Q: The target is a terminase from Bacillaceae, possibly a single domain of it. Its sequence: MEMDDKKARAAQTRKLNKIRKDEHEKIVGLLKAIGTYSTSLTPLIETYLDAYVVYTVMYEEWRNDGFQATIMYINKAGHENEMKHPLAQQVADWNSKISKLLELLGLTPKLQKMVNGSTPKSTDKIQAFTQKWAKK

The starting binder is a nanobody: QVQLQESGGGLVQAGGSLRLSCAASGSIISDNLNGWYRQAPGKQRELLASILNPLLTIYADSVKDRFTISRDNAKNTVYLQINSLKPEDTAVYYCNSFPLGGGSGSGSYWGQGTQVTVSS

A model of the two together, with the target as the first chain:
Amino acid sequence: MEMDDKKARAAQTRKLNKIRKDEHEKIVGLLKAIGTYSTSLTPLIETYLDAYVVYTVMYEEWRNDGFQATIMYINKAGHENEMKHPLAQQVADWNSKISKLLELLGLTPKLQKMVNGSTPKSTDKIQAFTQKWAKK
Amino acid sequence: QVQLQESGGGLVQAGGSLRLSCAASGSIISDNLNGWYRQAPGKQRELLASILNPLLTIYADSVKDRFTISRDNAKNTVYLQINSLKPEDTAVYYCNSFPLGGGSGSGSYWGQGTQVTVSS
Repeated sequence: MEMDDKKARAAQTRKLNKIRKDEHEKIVGLLKAIGTYSTSLTPLIETYLDAYVVYTVMYEEWRNDGFQATIMYINKAGHENEMKHPLAQQVADWNSKISKLLELLGLTPKLQKMVNGSTPKSTDKIQAFTQKWAKK
Repeated sequence: QVQLQESGGGLVQAGGSLRLSCAASGSIISDNLNGWYRQAPGKQRELLASILNPLLTIYADSVKDRFTISRDNAKNTVYLQINSLKPEDTAVYYCNSFPLGGGSGSGSYWGQGTQVTVSS
């Protein structure tokens, strides 16, 4: 039991570190592609990456729970009740936070408009990135 | 295992303020996603605020300008300052701690709740 928990936590840590590293490379690559990368952006990039990891964890846990909009719980009186899924609420709020952080980094639909006037290939990369984050 | 104990609720007049505390024991919560929810009678439990670190906090729109989440890592405690209270803020307030490294489907920890009652 304790050994299984340690192994699972170590595997999760490696997964989250890889997710963070892969996203870091993508964000830096996008910023370089549009010519705005600077080491002065590091604090904002790090903040974005932390938010991205939180969002990814919450989203994956909600997906693993079947994307249920609600769950059942037993209140203090012992009655079974239905509540909005806590992870669904977190996912929505963190998605909004991520969108704001991407805007601050200049990686939003606003940037897509600017890039569309200049470089079609960069636009394709930005559109693909942006669509992964947008709800339909 | 993390055990969470809320305190600081009570009866307060409209326009008043309370500071809710969530003391954690059993393990350190500074690396967790920590949050506050509330549930009014007949309504679903709703997320109010979350904190990962001082640079990353989020709030529900309904409370954004009135509530402030914070964490004291030395005391292993999360706070919710609730100001300009209205009768519709009457609810049981719950703190929540979600270990990001846990990987389980519903690995969050909940406190037992503290009642906040706002009289008009």

Where does it sit?

A: On a mostly helical site. Binder leucines and a phenylalanine cover target Val54, Val57, Met58 and Trp94, while the framework meets the target stretch from Met83 to Gln90. Numbering is sequential along each chain, not an antibody scheme. Every structure and binding effect here is computed rather than measured.

Q: The first variant has L100E and G103F in CDR3. Binder Leu100 rests on target Val54 and Val57; binder Gly103 has no steady partner. Should I prioritize it?

A: No, predicted binding falls. Glu100 only grazes target Leu16, though Phe103 reaches target Gln12. A carboxylate is probably a poor cover for two nonpolar valines.

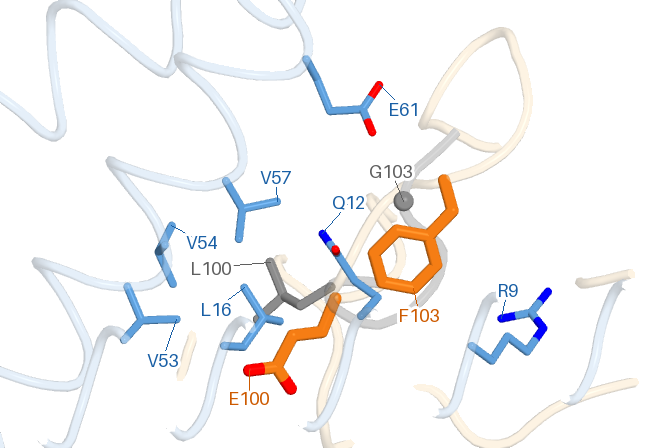
L100E and G103F near target Gln12, Leu16, Val54 and Val57, with old side chains gray, new ones orange and target residues blue. These views use one predicted model apiece and draw its polar contacts as dashes; the text counts only contacts that most of the models share.

Q: In CDR2, binder Ser50 hydrogen-bonds to target Gln90, and Thr57 brushes target Lys97. Does S50R with T57Y retain less affinity than the start?

A: Yes, it is predicted to retain far less. No reliable pose emerges, so contacts cannot explain it, but arginine may be too long for serine's space.

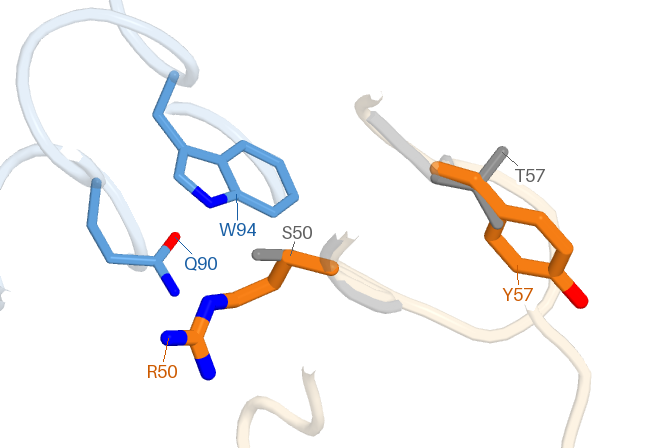
S50R and T57Y overlaid on the earlier pose, beside target Gln90 and Trp94.

Q: Binder Leu56 lies against target Thr47, Asp50, Ala51, Trp94 and Lys97. Is L56Y, with G103R at the unengaged glycine, an upgrade?

A: No, it is a large predicted downgrade, and the binder's placement becomes uncertain. Tyrosine's ring may overfill a hollow that suits leucine.

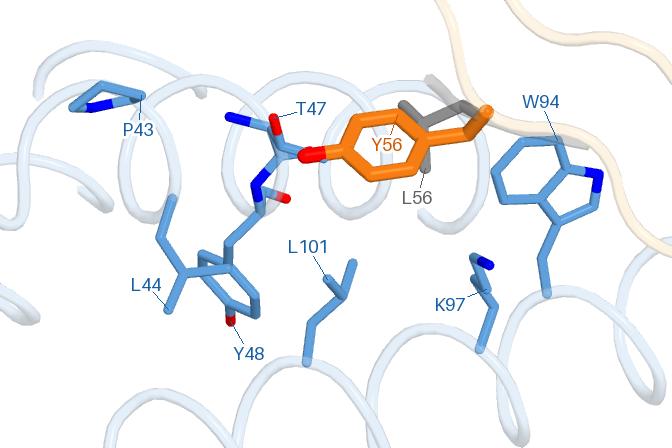
L56Y overlaid on the earlier pose, among target Thr47, Trp94 and Lys97.

Q: Binder Ile58 contacts target Asp93, Trp94 and Lys97, while Ser106 skims target Glu61. Do I58V and S106R make a stronger binder or a weaker one?

A: A stronger one, by prediction, so both swaps carry forward. Val58 keeps the same partners with one carbon fewer, and Arg106 still only skims target Glu61. Opposite charges may help, but the contacts show no clear cause.

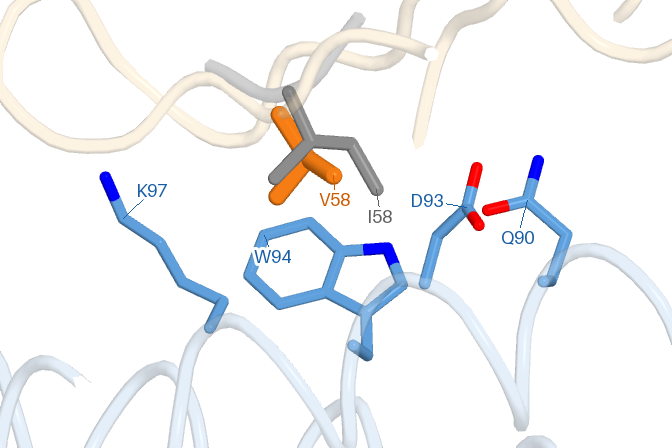
I58V beside target Asp93, Trp94 and Lys97.

Q: Binder Leu52 leans on target Asp50 and Val54, and Val58 on target Asp93, Trp94 and Lys97. L52K with V58R would impair recognition. True?

A: True, modelled recognition is severely impaired, with no dependable pose. Despite the nearby aspartates, these positions flank nonpolar surface, where burying long, charged side chains is probably costly.

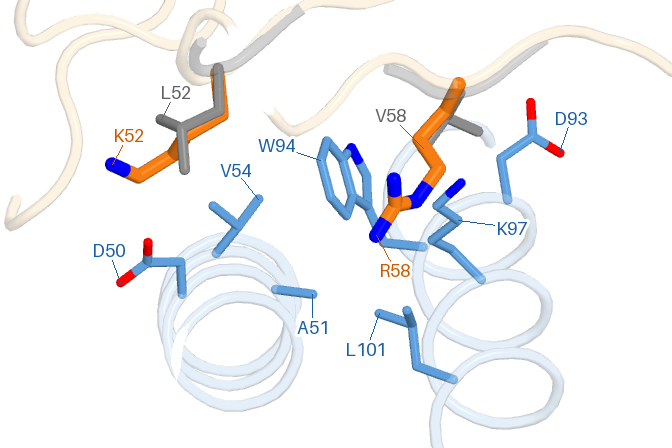
L52K and V58R overlaid on the earlier pose, near target Asp50, Val54, Asp93 and Trp94.

Q: Binder Leu33 in CDR1 now touches target Val54, Met58 and Trp94, and Leu56 fills its hollow by target Ala51. Should I prioritize L33H with L56I?

A: No, expected binding drops sharply, and the pose is unresolved. Histidine may be too polar for that patch, or isoleucine's branching near the backbone may fit the hollow badly.

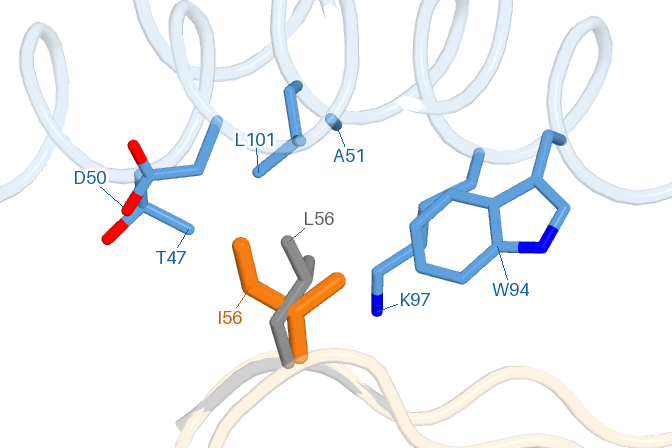
L56I overlaid on the earlier pose, among target Thr47, Ala51, Trp94 and Lys97.

Q: Binder Ser50 bonds to target Gln90 and touches target Trp94; Ser104 grazes target Asp5. Does S50L with S104A retain less affinity than the best design so far?

A: Yes, far less is predicted, and there is no trustworthy pose. Like arginine, leucine enlarges binder position 50, which suggests crowding.

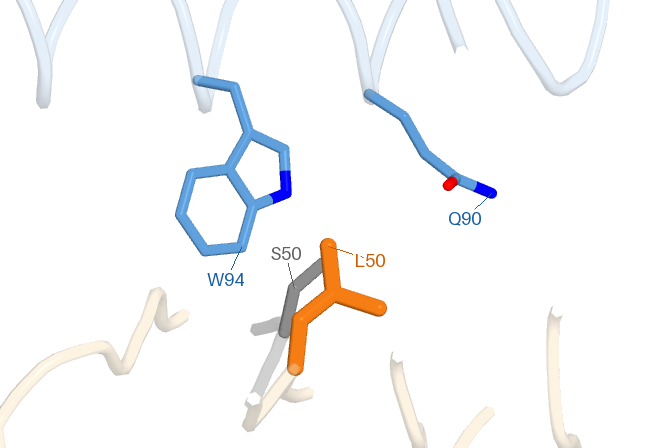
S50L beside target Gln90 and Trp94.

Q: Binder Phe98 nestles against target Val57, Met58, Glu61 and Leu87, and Val58 still adjoins target Trp94. Is V58R with F98L an upgrade?

A: No, it is a steep computed downgrade, without a settled pose. Both variants containing V58R fare badly, casting suspicion on it, though losing the broad aromatic ring could also matter.

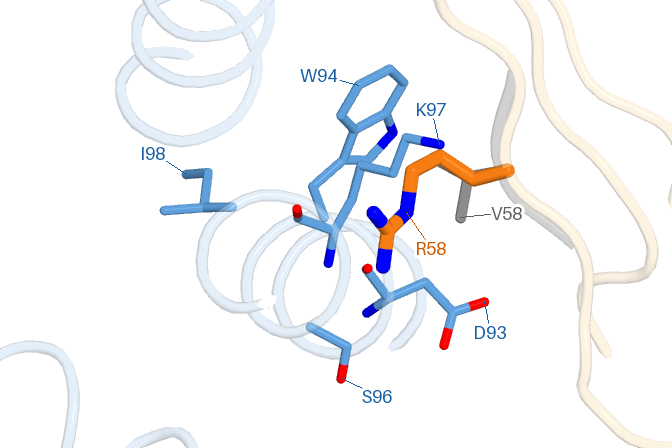
V58R overlaid on the earlier pose, near target Asp93, Trp94 and Lys97.

Q: Binder Asn53 just reaches target Asp50, and Leu100 sits on target Val57. Is the variant with N53V and L100F stronger or weaker?

A: Weaker, in the prediction. Val53 has no steady contact, while Phe100 spreads over target Leu16, Val54, Val57 and Met58 and makes a backbone hydrogen bond to target Gln12. Those added contacts don't explain the decline: touching more need not mean fitting better.

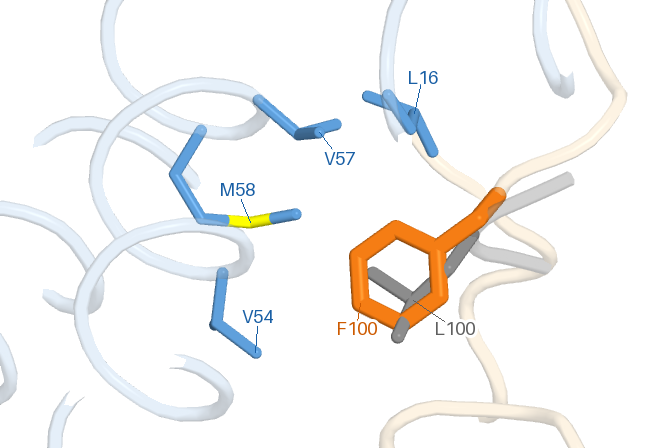
L100F among target Leu16, Val54, Val57 and Met58.

Q: Binder Leu33 covers target Val54, Met58 and Trp94, whereas binder Ser108 has no stable contact. L33V with S108Y would impair recognition. True?

A: Not true; predicted recognition improves, making this the best design so far. Val33 keeps all three partners, Tyr108 lies against target Pro86 and Leu87, and binder Leu100 regains target Val54. The ring plausibly extends nonpolar coverage, although neither swap is tested alone.

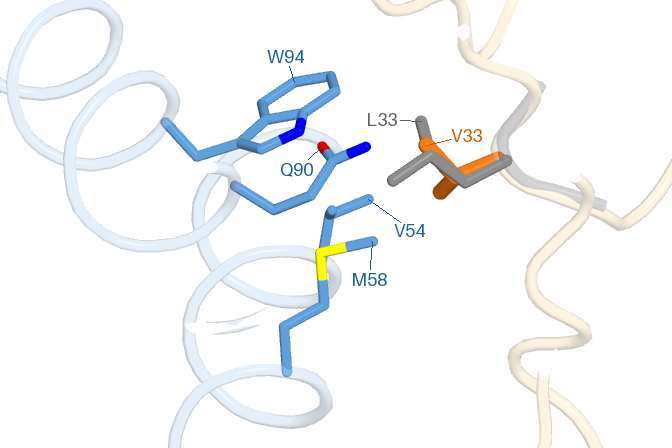
L33V beside target Val54, Met58 and Trp94.

Q: Binder Val33 holds that patch, and Leu100 touches target Val54 and Val57, with a backbone bond to target Gln12. Should I prioritize V33W with L100A?

A: No, computed binding falls a long way, leaving no credible pose. Tryptophan probably crowds the patch, while alanine may be too short to cover the valines.

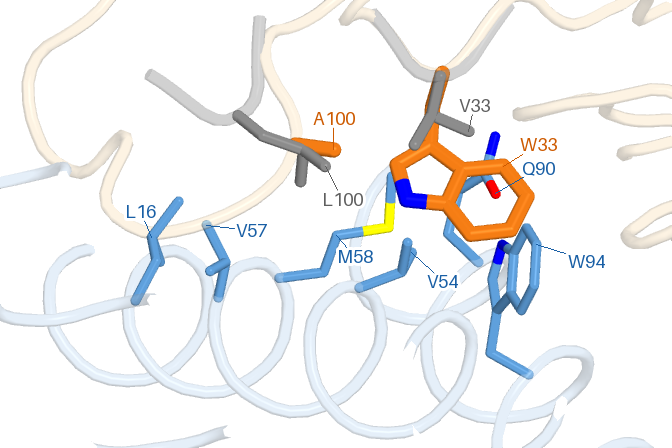
V33W and L100A overlaid on the earlier pose, near target Val54, Val57, Met58 and Trp94.

Q: Take V58N, F98Y and G101Y. Binder Val58 meets target Asp93, Trp94 and Lys97; Phe98 meets target Val57, Met58, Glu61 and Leu87; Gly101 brushes target Arg9 and Gln12. Does this variant retain less affinity?

A: No, it is predicted to hold more, and all three swaps are kept. Tyr98 preserves the ring's contacts and hydrogen-bonds to target Glu61. Tyr101 covers target Thr13 and Leu16, with a backbone bond to target Arg9. These additions may outweigh the losses: Asn58 touches only target Asp93, and binder Ser50 loses its bond to target Gln90.

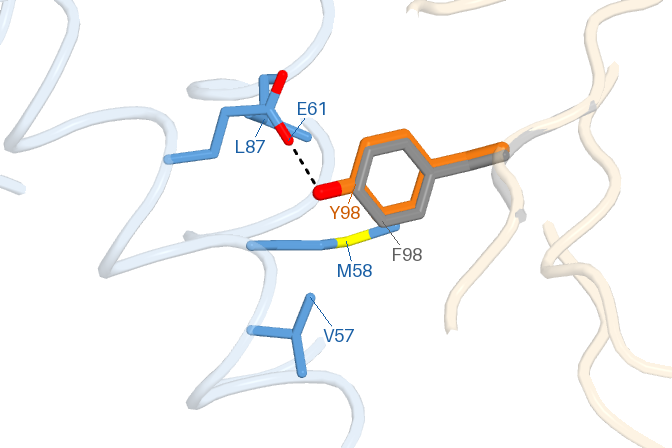
F98Y among target Val57, Met58, Glu61 and Leu87.

Q: Binder Asn58 touches target Asp93, Tyr98 bonds to target Glu61, and binder Arg106 now forms a salt bridge with that glutamate. Is reverting them through N58I, Y98F and R106S an upgrade?

A: No, it is a sideways move in predicted binding, so it isn't adopted. Both polar links go, but Ile58 recovers target Trp94 and Lys97, binder Ser50 bonds to target Gln90 again, and binder Gly105's backbone bonds to target Glu61. The changes may offset each other.

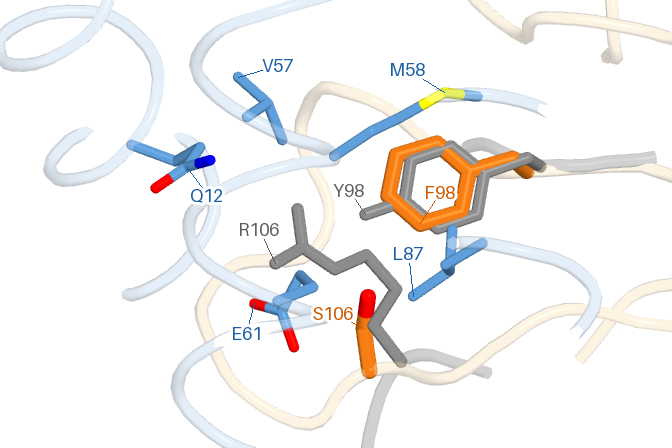
Y98F and R106S near target Val57, Met58, Glu61 and Leu87.

Q: Binder Thr57 has a backbone bond to target Lys97, and Gly103 skims target Asp5, Ala8 and Arg9. Do T57S and G103P give a stronger or weaker binder?

A: Neither; modelled binding is about equivalent, and the best design so far stands. Ser57 keeps the bond, as suits a backbone interaction. Pro103 settles on target Ala8, perhaps balancing the loss of binder Arg106's salt bridge.

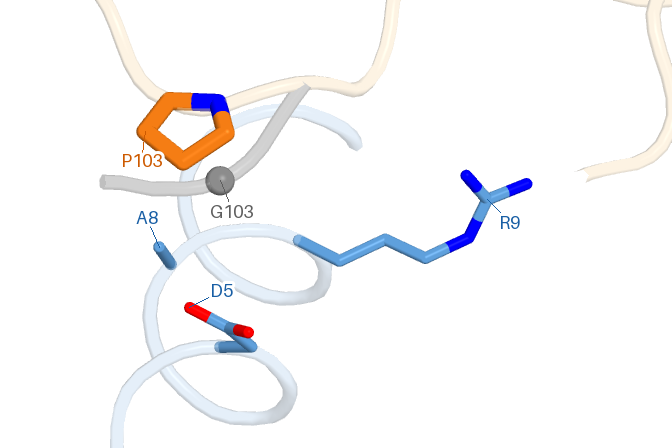
G103P beside target Asp5, Ala8 and Arg9.

Q: Binder Ser50 now only grazes target Gln90 and Trp94, as Leu55 does target Thr47. S50V with L55H would impair recognition. True?

A: True, recognition is expected to suffer. His55 stays marginal, while Val50 presses on target Gln90 and Trp94. Binder Leu52 loses target Trp94, Leu56 loses target Thr47, and the salt bridge goes. Even modest bulk at position 50 may displace its neighbours.

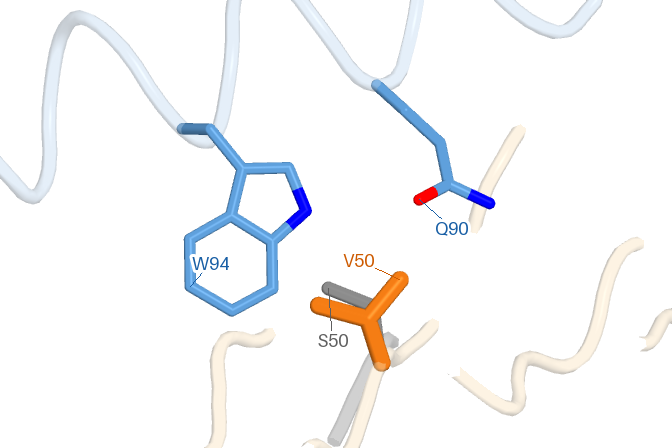
S50V beside target Gln90 and Trp94.

Q: Binder Tyr101 engages target Arg9, Thr13 and Leu16, while Ser104 brushes target Asp5 and Ala8. Should I prioritize Y101Q with S104K?

A: There is no particular reason to; predicted binding is about unchanged, and neither swap is kept. Both new residues touch those same partners only lightly, so the tyrosine's contacts may be dispensable.

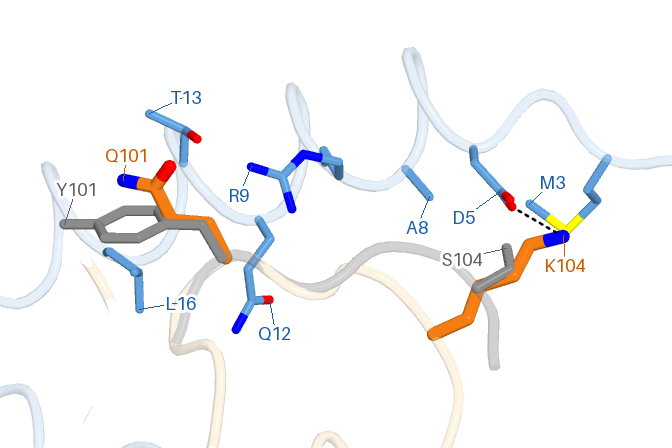
Y101Q and S104K near target Asp5, Ala8, Arg9, Thr13 and Leu16.

Q: Which design comes out best overall?

A: The one with L33V, I58N, F98Y, G101Y, S106R and S108Y. It has a confidently modelled interface and is predicted to bind far better than the start. Its sequence: QVQLQESGGGLVQAGGSLRLSCAASGSIISDNVNGWYRQAPGKQRELLASILNPLLTNYADSVKDRFTISRDNAKNTVYLQINSLKPEDTAVYYCNSYPLYGGSGRGYYWGQGTQVTVSS

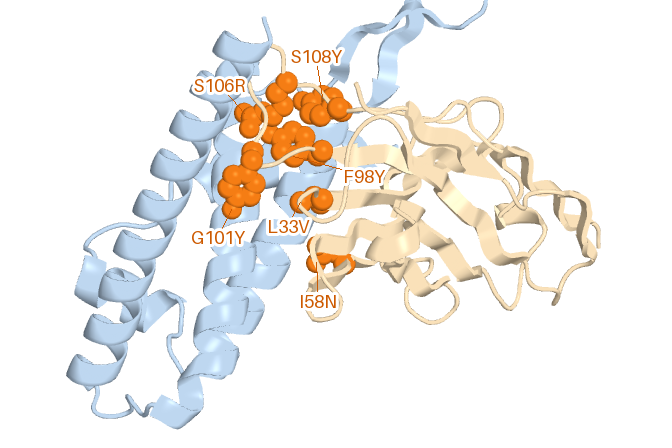
The final complex, with the target pale blue, the binder pale orange and changed side chains as orange spheres.

Q: What does this target want from a binder?

A: The predictions favor compact nonpolar side chains over the surface around target Val54, Val57, Met58 and Trp94: valine or leucine at binder position 33, and leucines at 52, 56 and 100. They favor an aromatic ring at 98, where phenylalanine and tyrosine both serve, and a small serine at 50. Binder Tyr108 extends coverage to target Leu87, beside the framework contacts of binder Tyr37, Gln44, Arg45, Leu47 and Trp110, which are never varied.

Binder position 58 accepts isoleucine, valine or asparagine, and 101, 103, 104 and 106 tolerate some variety. The predictions disfavor bulk at 33, 50 and 56, histidine at 33, positive charge at 52 or 58, and glutamate, alanine or phenylalanine at 100. Because the swaps come in groups, each of these preferences is an inference.